Client: The target is a GAF domain-containing protein from the FCB group: MAITVIPFNMPEPMEIPSHLVEQLKSMPADAAVSRAMELLMQIEAADYMVYERVDADGNLQLVEACGKNGPDASLLEALSADGLHGTSLADSTSTLAGQAFGQGSSLLIMGQHDDNKTSPLPPALLTFLLGDSGVGNVGFLYVLTFEDGDRPLGALTLIRQASEGPLNHEQPNLTQAVRLLLAEILAAG

My starting minibinder is: MTPKGNDAFNRIMFSDVDPEEAPGDEAEEWLRALEIFREEEGDELADAVDEAYRRLIRAWKKKNQ

Predicted structure:
């Protein structure tokens, strides 16, 4: 009945066309992630996406927030409103990436908001997802971590509205393939 | 989540099976995956996953009407 947090791993990756692999590998890492977000939007994997990166100093940065038409200022503002980024990953425990790394796993966050319980979502993000009503189902947030061994690199979060449901068809397998490629690119860069 | 629990989760959530209407073997396999998940992760989490998936199927059917 409340918003639920489920540690999980994505299913087996599928093959990505080699020209896309080459394209992404030829780019600076943050640009490669941005391009991958566009590709994931094209397969309708998400209504919104959030990219968080652990920088060279170990600080968690909010790099990009987008919707179906590109950068989404309202989402970026909502994610920035609580001042949860810009410090070490260990201090950023309430961010999407911070929660996932705190549990040592990618997370699925989903369900109906219950005013009587503490939400696992940052308050401004919760408001963004529910709108003016302040009640309802937040949909499905897939917080997908990037690691190099034990070293956190960042996270890409896919946000799907409740009416879109969970990832389906080939979306999980394509998303996993992209995620693994991005982790490789981030680790090198 | 355990590796066994995660495999069960993926078979539940990344499925196109309608457990109430699918033919025998498909429905049984989906329900079996849910029970494995319940054994691995507990009743509360299994009920949440079951409800989320069934809401997806109901919404998808309503959208396609």
């Amino acid at each position: 009945m409340a918003i639920t947090v489920i540690p999980f791993n994505m299913p087996e990756p599928m093959e990505i066309p080699s020209h896309l692999v080459e394209q992404l590998k030829s780019m600076p890492a943050d640009a490669a992630v941005s391009r991958a977000m566009e590709l994931l939007m094209q397969i309708e994997a998400a209504d919104y996406m959030v990219y968080e990166r652990v920088d060279a100093d170990g600080n968690l940065q909010l790099v990009e927030a987008c919707g179906k038409n590109g950068p989404d200022a309202s989402l970026l503002e909502a994610l920035s409103a609580d001042g949860l980024h810009g410090t070490s990953l260990a201090d950023s425990t309430s961010t999407l990436a911070g929660q996932a790394f705190g549990q040592g796993s990618s997370l699925l966050i989903m369900g109906q908001h219950d005013d009587n319980k503490t939400s696992p979502l940052p308050p401004a993000l919760l408001t963004f997802l529910l709108g003016d009503s302040g009640v309802g189902n937040v949909g499905f947030l897939y917080v997908l971590t990037f690691e190099d061994g034990d070293r956190p690199l960042g996270a890409l979060t896919l946000i799907r509205q409740a009416s879109e449901g969970p990832l389906n068809h080939e979306q999980p397998n394509l998303t996993q393939a992209v995620r693994l490629l991005l982790a490789e690119i981030l680790a090198a860069g | 989540m355990t590796p066994k629990g995660n495999d069960a989760f993926n078979r539940i959530m990344f499925s196109d099976v309608d457990p109430e209407e699918a033919p025998g073997d498909e429905a049984e396999e989906w329900l079996r995956a849910l029970e494995i998940f319940r054994e691995e992760e507990g009743d509360e989490l299994a009920d949440a996953v079951d409800e989320a998936y069934r809401r997806l199927i109901r919404a998808w059917k309503k959208k396609n009407q």

Where do they meet?

Consultant: Mostly on the target's strands and loops. The binder's first helix and the following loop cover target Ile6, Phe8, Pro11 and Leu108, while its third helix runs past target Met110 and Phe140 toward Glu164. All structures and effects here come from comparing computed predictions, not from measurements.

Client: What does glutamine in place of Ala52 do, together with serine in place of Leu56?

Consultant: Both sit in the third helix, where Ala52 touches target Met110 and Phe140, and Leu56 touches target Gly165 and Pro166. The modelled interface improves greatly, so this variant becomes the template for further mutations. Gln52 keeps alanine's contacts, reaches target Gly111, and hydrogen-bonds to target Asn137 and the Gly139 backbone. Ser56 rests against target Phe140. The new bonds probably help, though the two mutations cannot be credited separately.

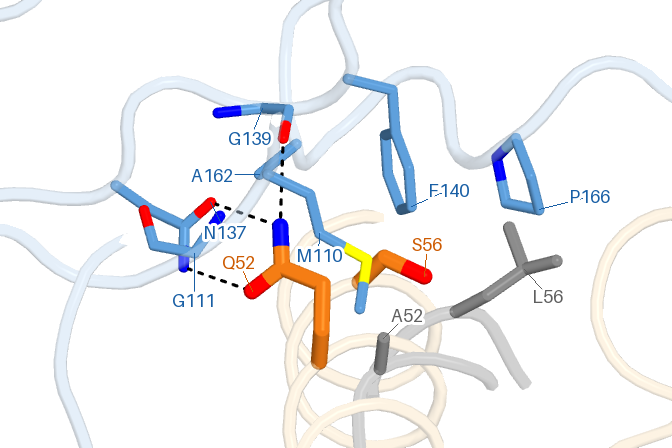
Glutamine in place of Ala52 and serine in place of Leu56, old side chains gray and new ones orange, with target residues including Met110, Asn137 and Phe140 in blue. These views use one predicted model apiece and draw its polar contacts as dashes; the text follows the consensus of the predictions, so the two can differ.

Client: And threonine in place of Asn6, with glutamate in place of Lys63?

Consultant: Asn6, in the first helix, hydrogen-bonds to the backbone of target Asn9. Lys63, in the third, touches target Ser163 and forms a salt bridge with target Glu164. The predicted effect is strongly negative, and no reliable binding arrangement emerges. Repulsion between the two glutamates may contribute.

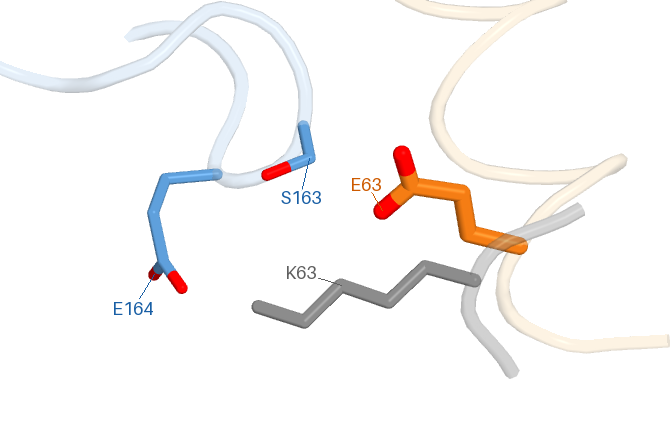
Glutamate in place of Lys63, with target Ser163 and Glu164.

Client: What about tryptophan in place of Glu51 and methionine in place of Ser56?

Consultant: These third-helix residues touch target Met1 and Phe140, respectively. The variant comes out behind in the prediction. Both contacts survive, and methionine adds target Gly165 and Pro166, but binder Ala48 and Val49 lose target Thr4 and Met110. The extra bulk may displace the helix.

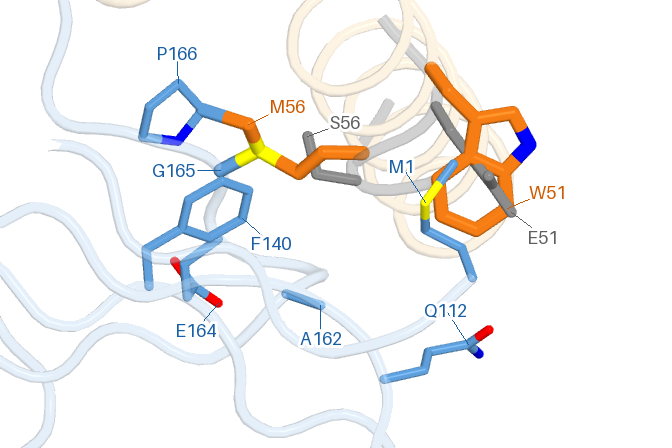
Tryptophan in place of Glu51 and methionine in place of Ser56, with target Met1, Phe140 and Pro166.

Client: Glutamate in place of Asn10, plus lysine in place of Leu45?

Consultant: Asn10, in the first helix, touches target Pro11 and bonds to the target's Asn9 backbone. Leu45, in the third, lies against target Ile6. The pair is computed to be very unfavorable. Glu10 keeps the proline contact without the hydrogen bond, and Lys45 only grazes the target. Charges probably suit this largely nonpolar stretch poorly.

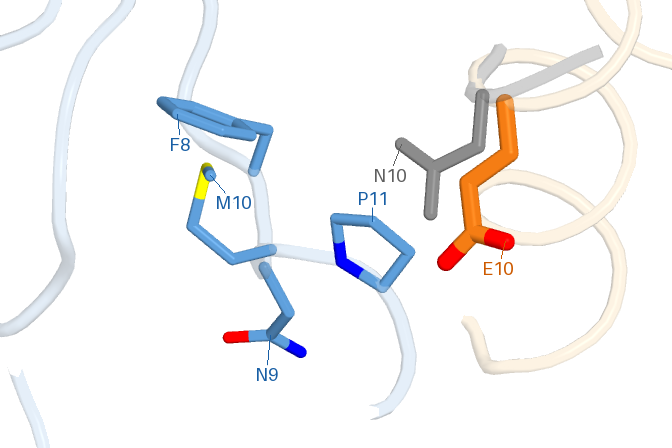
Glutamate in place of Asn10, with target Asn9 and Pro11.

Client: How about isoleucine in place of Phe9 and tyrosine in place of Glu51?

Consultant: Phe9, in the first helix, nestles among target Ile6, Phe8 and Leu108, while Glu51 meets target Met1. The modelled interface deteriorates. Tyr51 keeps its partner, but Ile9 scarcely reaches the hydrophobic cluster, suggesting that it is too short. Binder Gln52 also loses its hold on target Gly139 and Phe140.

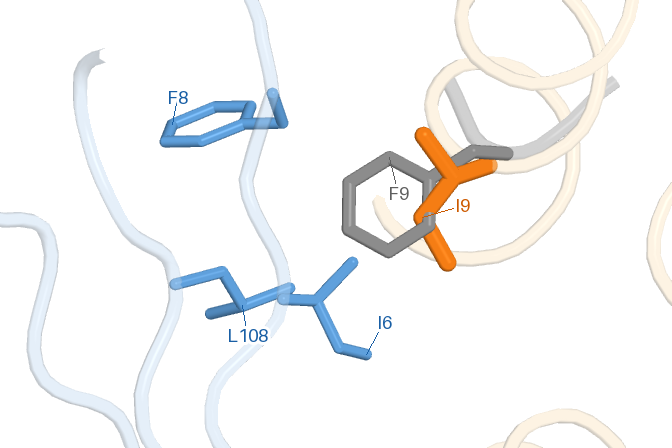
Isoleucine in place of Phe9, with target Ile6, Phe8 and Leu108.

Client: Tryptophan in place of Phe14, with glutamate in place of Arg55?

Consultant: From its loop, Phe14 contacts target Phe8, Pro11, Tyr142, Leu167 and Pro172. Arg55, in the third helix, brushes target Met1, Gln112 and Asn137. The predicted effect is negative. Trp14 keeps the same partners and Glu55 still skims target Asn137, so the contacts offer no clear explanation.

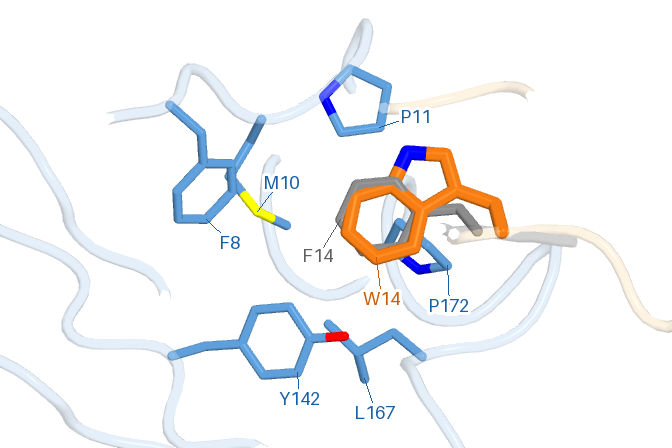
Tryptophan in place of Phe14, with target Pro11, Tyr142 and Leu167.

Client: What happens with arginine in place of Trp30 and threonine in place of Ser56?

Consultant: Trp30, in the second helix, has no lasting target contact, and Ser56 touches target Phe140. This variant falls far behind in the prediction. Thr56 adds target Gly165, but neighbouring binder residues lose target Thr4, Gly111 and Ser163. Threonine's branch might shift the helix, or removing tryptophan might unsettle the binder's fold.

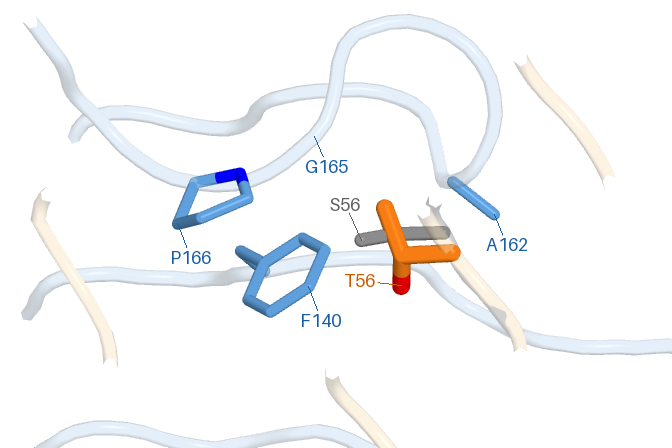
Threonine in place of Ser56, with target Phe140 and Gly165.

Client: And tyrosine in place of Phe14, with arginine in place of Gln52?

Consultant: Phe14 occupies the patch around target Tyr142, and Gln52 bonds to target Asn137 and Gly139. The computed result is highly unfavorable, leaving the binder's placement uncertain. Burying a hydroxyl could be costly, as could fitting a long, charged arginine into glutamine's space.

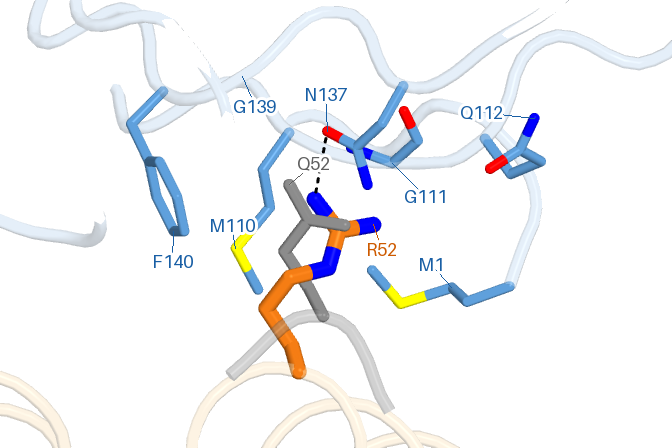
Arginine in place of Gln52, with target Met110, Asn137 and Gly139.

Client: Phenylalanine in place of Gln52 and glutamine in place of Lys63?

Consultant: Gln52 makes those same hydrogen bonds, and Lys63 pairs with target Glu164. The modelled interface deteriorates sharply, with no trustworthy arrangement to inspect. A plausible reason is that phenylalanine cannot replace the hydrogen bonds, nor glutamine the salt bridge.

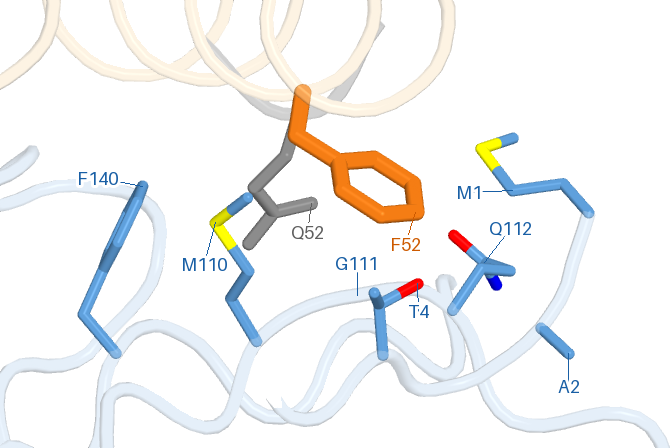
Phenylalanine in place of Gln52, with target Met110 and Phe140.

Client: What about isoleucine in place of Arg55 and glutamine in place of Trp60?

Consultant: Both third-helix residues make only glancing contacts, Arg55 with target Met1, Gln112 and Asn137, and Trp60 with target Ser163. The predicted effect is positive, and both mutations join the template. Gln60 settles against target Ser163 and Glu164, while Ile55 just brushes target Asn137. A smaller polar residue at position 60 may suit this polar edge, although either mutation could be responsible. Some contacts lapse, including binder Leu45 with target Ile6.

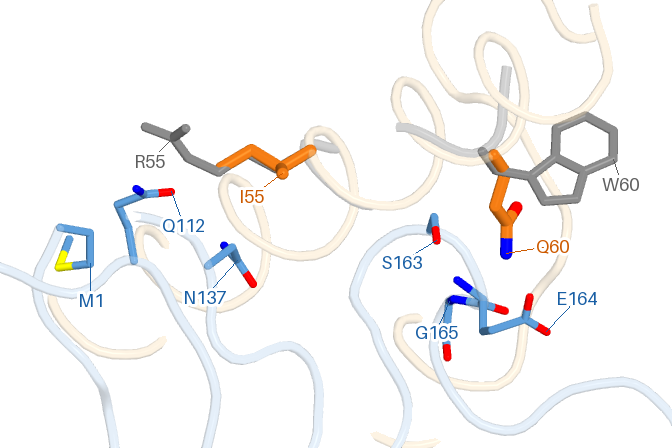
Isoleucine in place of Arg55 and glutamine in place of Trp60, with target Asn137, Ser163 and Glu164.

Client: Asparagine in place of Gln52, plus valine in place of Ser56?

Consultant: In this template, both touch target Phe140. Gln52 retains its hydrogen bonds, and Ser56 bonds to the backbone of target Ala162. The variant comes out far behind in the prediction. Asn52 keeps only target Met110, and Val56 only target Phe140. Asparagine seems too short to reach the bonding partners, and valine has no hydroxyl.

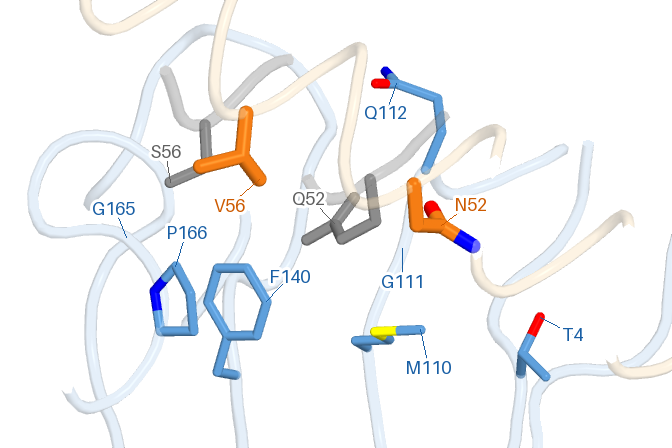
Asparagine in place of Gln52 and valine in place of Ser56, with target Met110 and Phe140.

Client: How does tyrosine in place of Asn10 fare, with serine in place of Ala48?

Consultant: Asn10 touches target Pro11, and Ala48, in the third helix, meets target Met1 and Thr4. The predicted effect is strongly negative. The binder finds no dependable position, so crowding by tyrosine is only a guess.

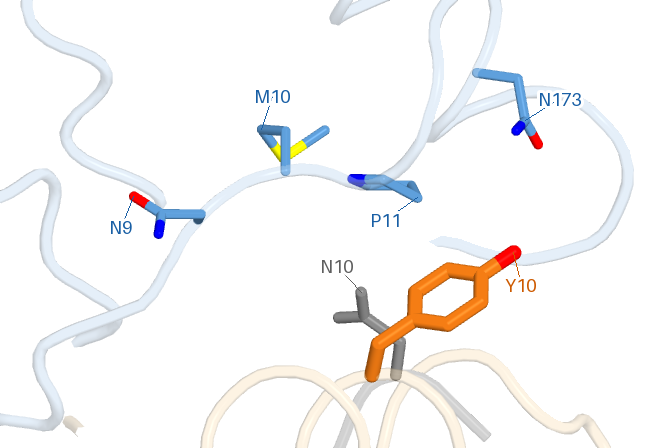
Tyrosine in place of Asn10, with target Asn9, Pro11 and Asn173.

Client: Methionine in place of Gln52 and alanine in place of Ser56?

Consultant: The template's pair lies against target Phe140 and bonds to target Asn137, Gly139 and Ala162. The change is computed to be very unfavorable. Both replacements still touch target Phe140, and Met52 also meets target Met1, Met110 and Gly111, but the hydrogen bonds vanish. Nonpolar contact apparently cannot make up for them.

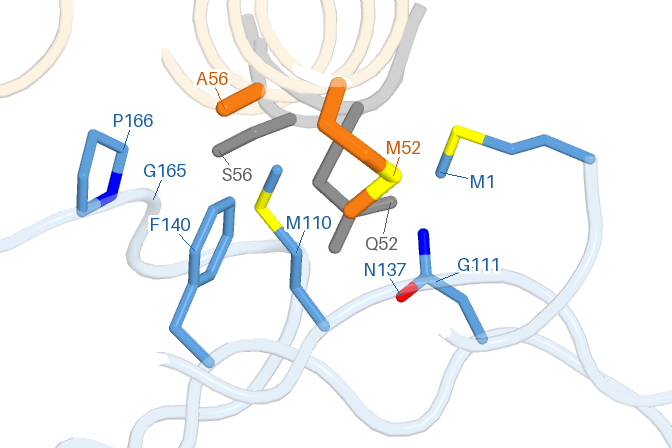
Methionine in place of Gln52 and alanine in place of Ser56, with target Met110, Asn137 and Phe140.

Client: And tyrosine in place of Phe9, with arginine in place of Val49?

Consultant: Phe9 contacts target Ile6, Phe8 and Leu108, while Val49, in the third helix, touches target Met110. The modelled interface deteriorates severely, and no convincing complex forms. Both mutations bring polar groups to hydrophobic surfaces, which is probably costly.

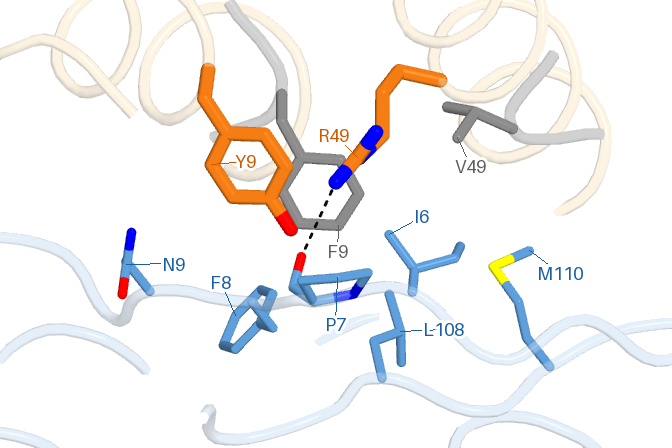
Tyrosine in place of Phe9 and arginine in place of Val49, with target Ile6, Phe8, Leu108 and Met110.

Client: What about glutamate in place of Asn6 and alanine in place of Gln60?

Consultant: Asn6 bonds to the target's Asn9 backbone, and Gln60 rests on target Ser163 and Glu164. The prediction puts this variant far behind. Glu6 bonds to target Asn9, but no longer through that residue's backbone. Ala60 hardly reaches target Ser163, and binder Asn10 loses target Pro11. Both ends of the interface may loosen.

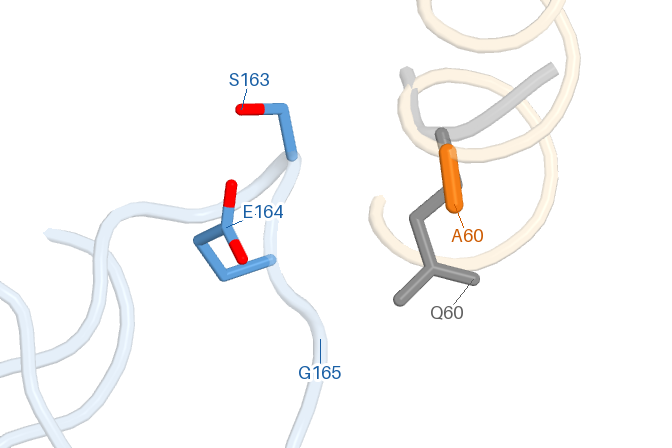
Alanine in place of Gln60, with target Ser163 and Glu164.

Client: Which design is best overall?

Consultant: The template carrying Gln52, Ile55, Ser56 and Gln60, which is predicted to be far ahead of the start: MTPKGNDAFNRIMFSDVDPEEAPGDEAEEWLRALEIFREEEGDELADAVDEQYRISIRAQKKKNQ

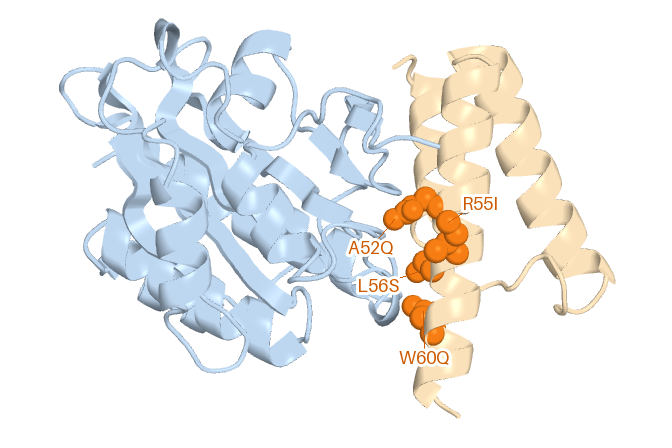
The whole final complex, with the target pale blue, the binder pale orange and side chains that differ from the start as orange spheres.

Client: So what does this target want from a binder?

Consultant: Since the mutations come in pairs, preferences at single positions are inferences. The predictions favor phenylalanine at binder positions 9 and 14, against the hydrophobic patches around target Leu108 and Tyr142. Beside target Phe140, they favor hydrogen bonding with a suitable reach: glutamine at binder position 52 and a small serine at 56. Binder Asn6 and Asn10 supply compact, neutral amides along the target's Asn9 loop, and binder Ala48 and Val49 add small nonpolar contacts. Binder Gln60 and positively charged Lys63 suit the edge at target Glu164.

The predictions discourage bulky or nonpolar replacements at binder positions 52 and 56, new charges or hydroxyls against the hydrophobic patches, and loss of the salt bridge. They favor a chemical match over simply adding contacts.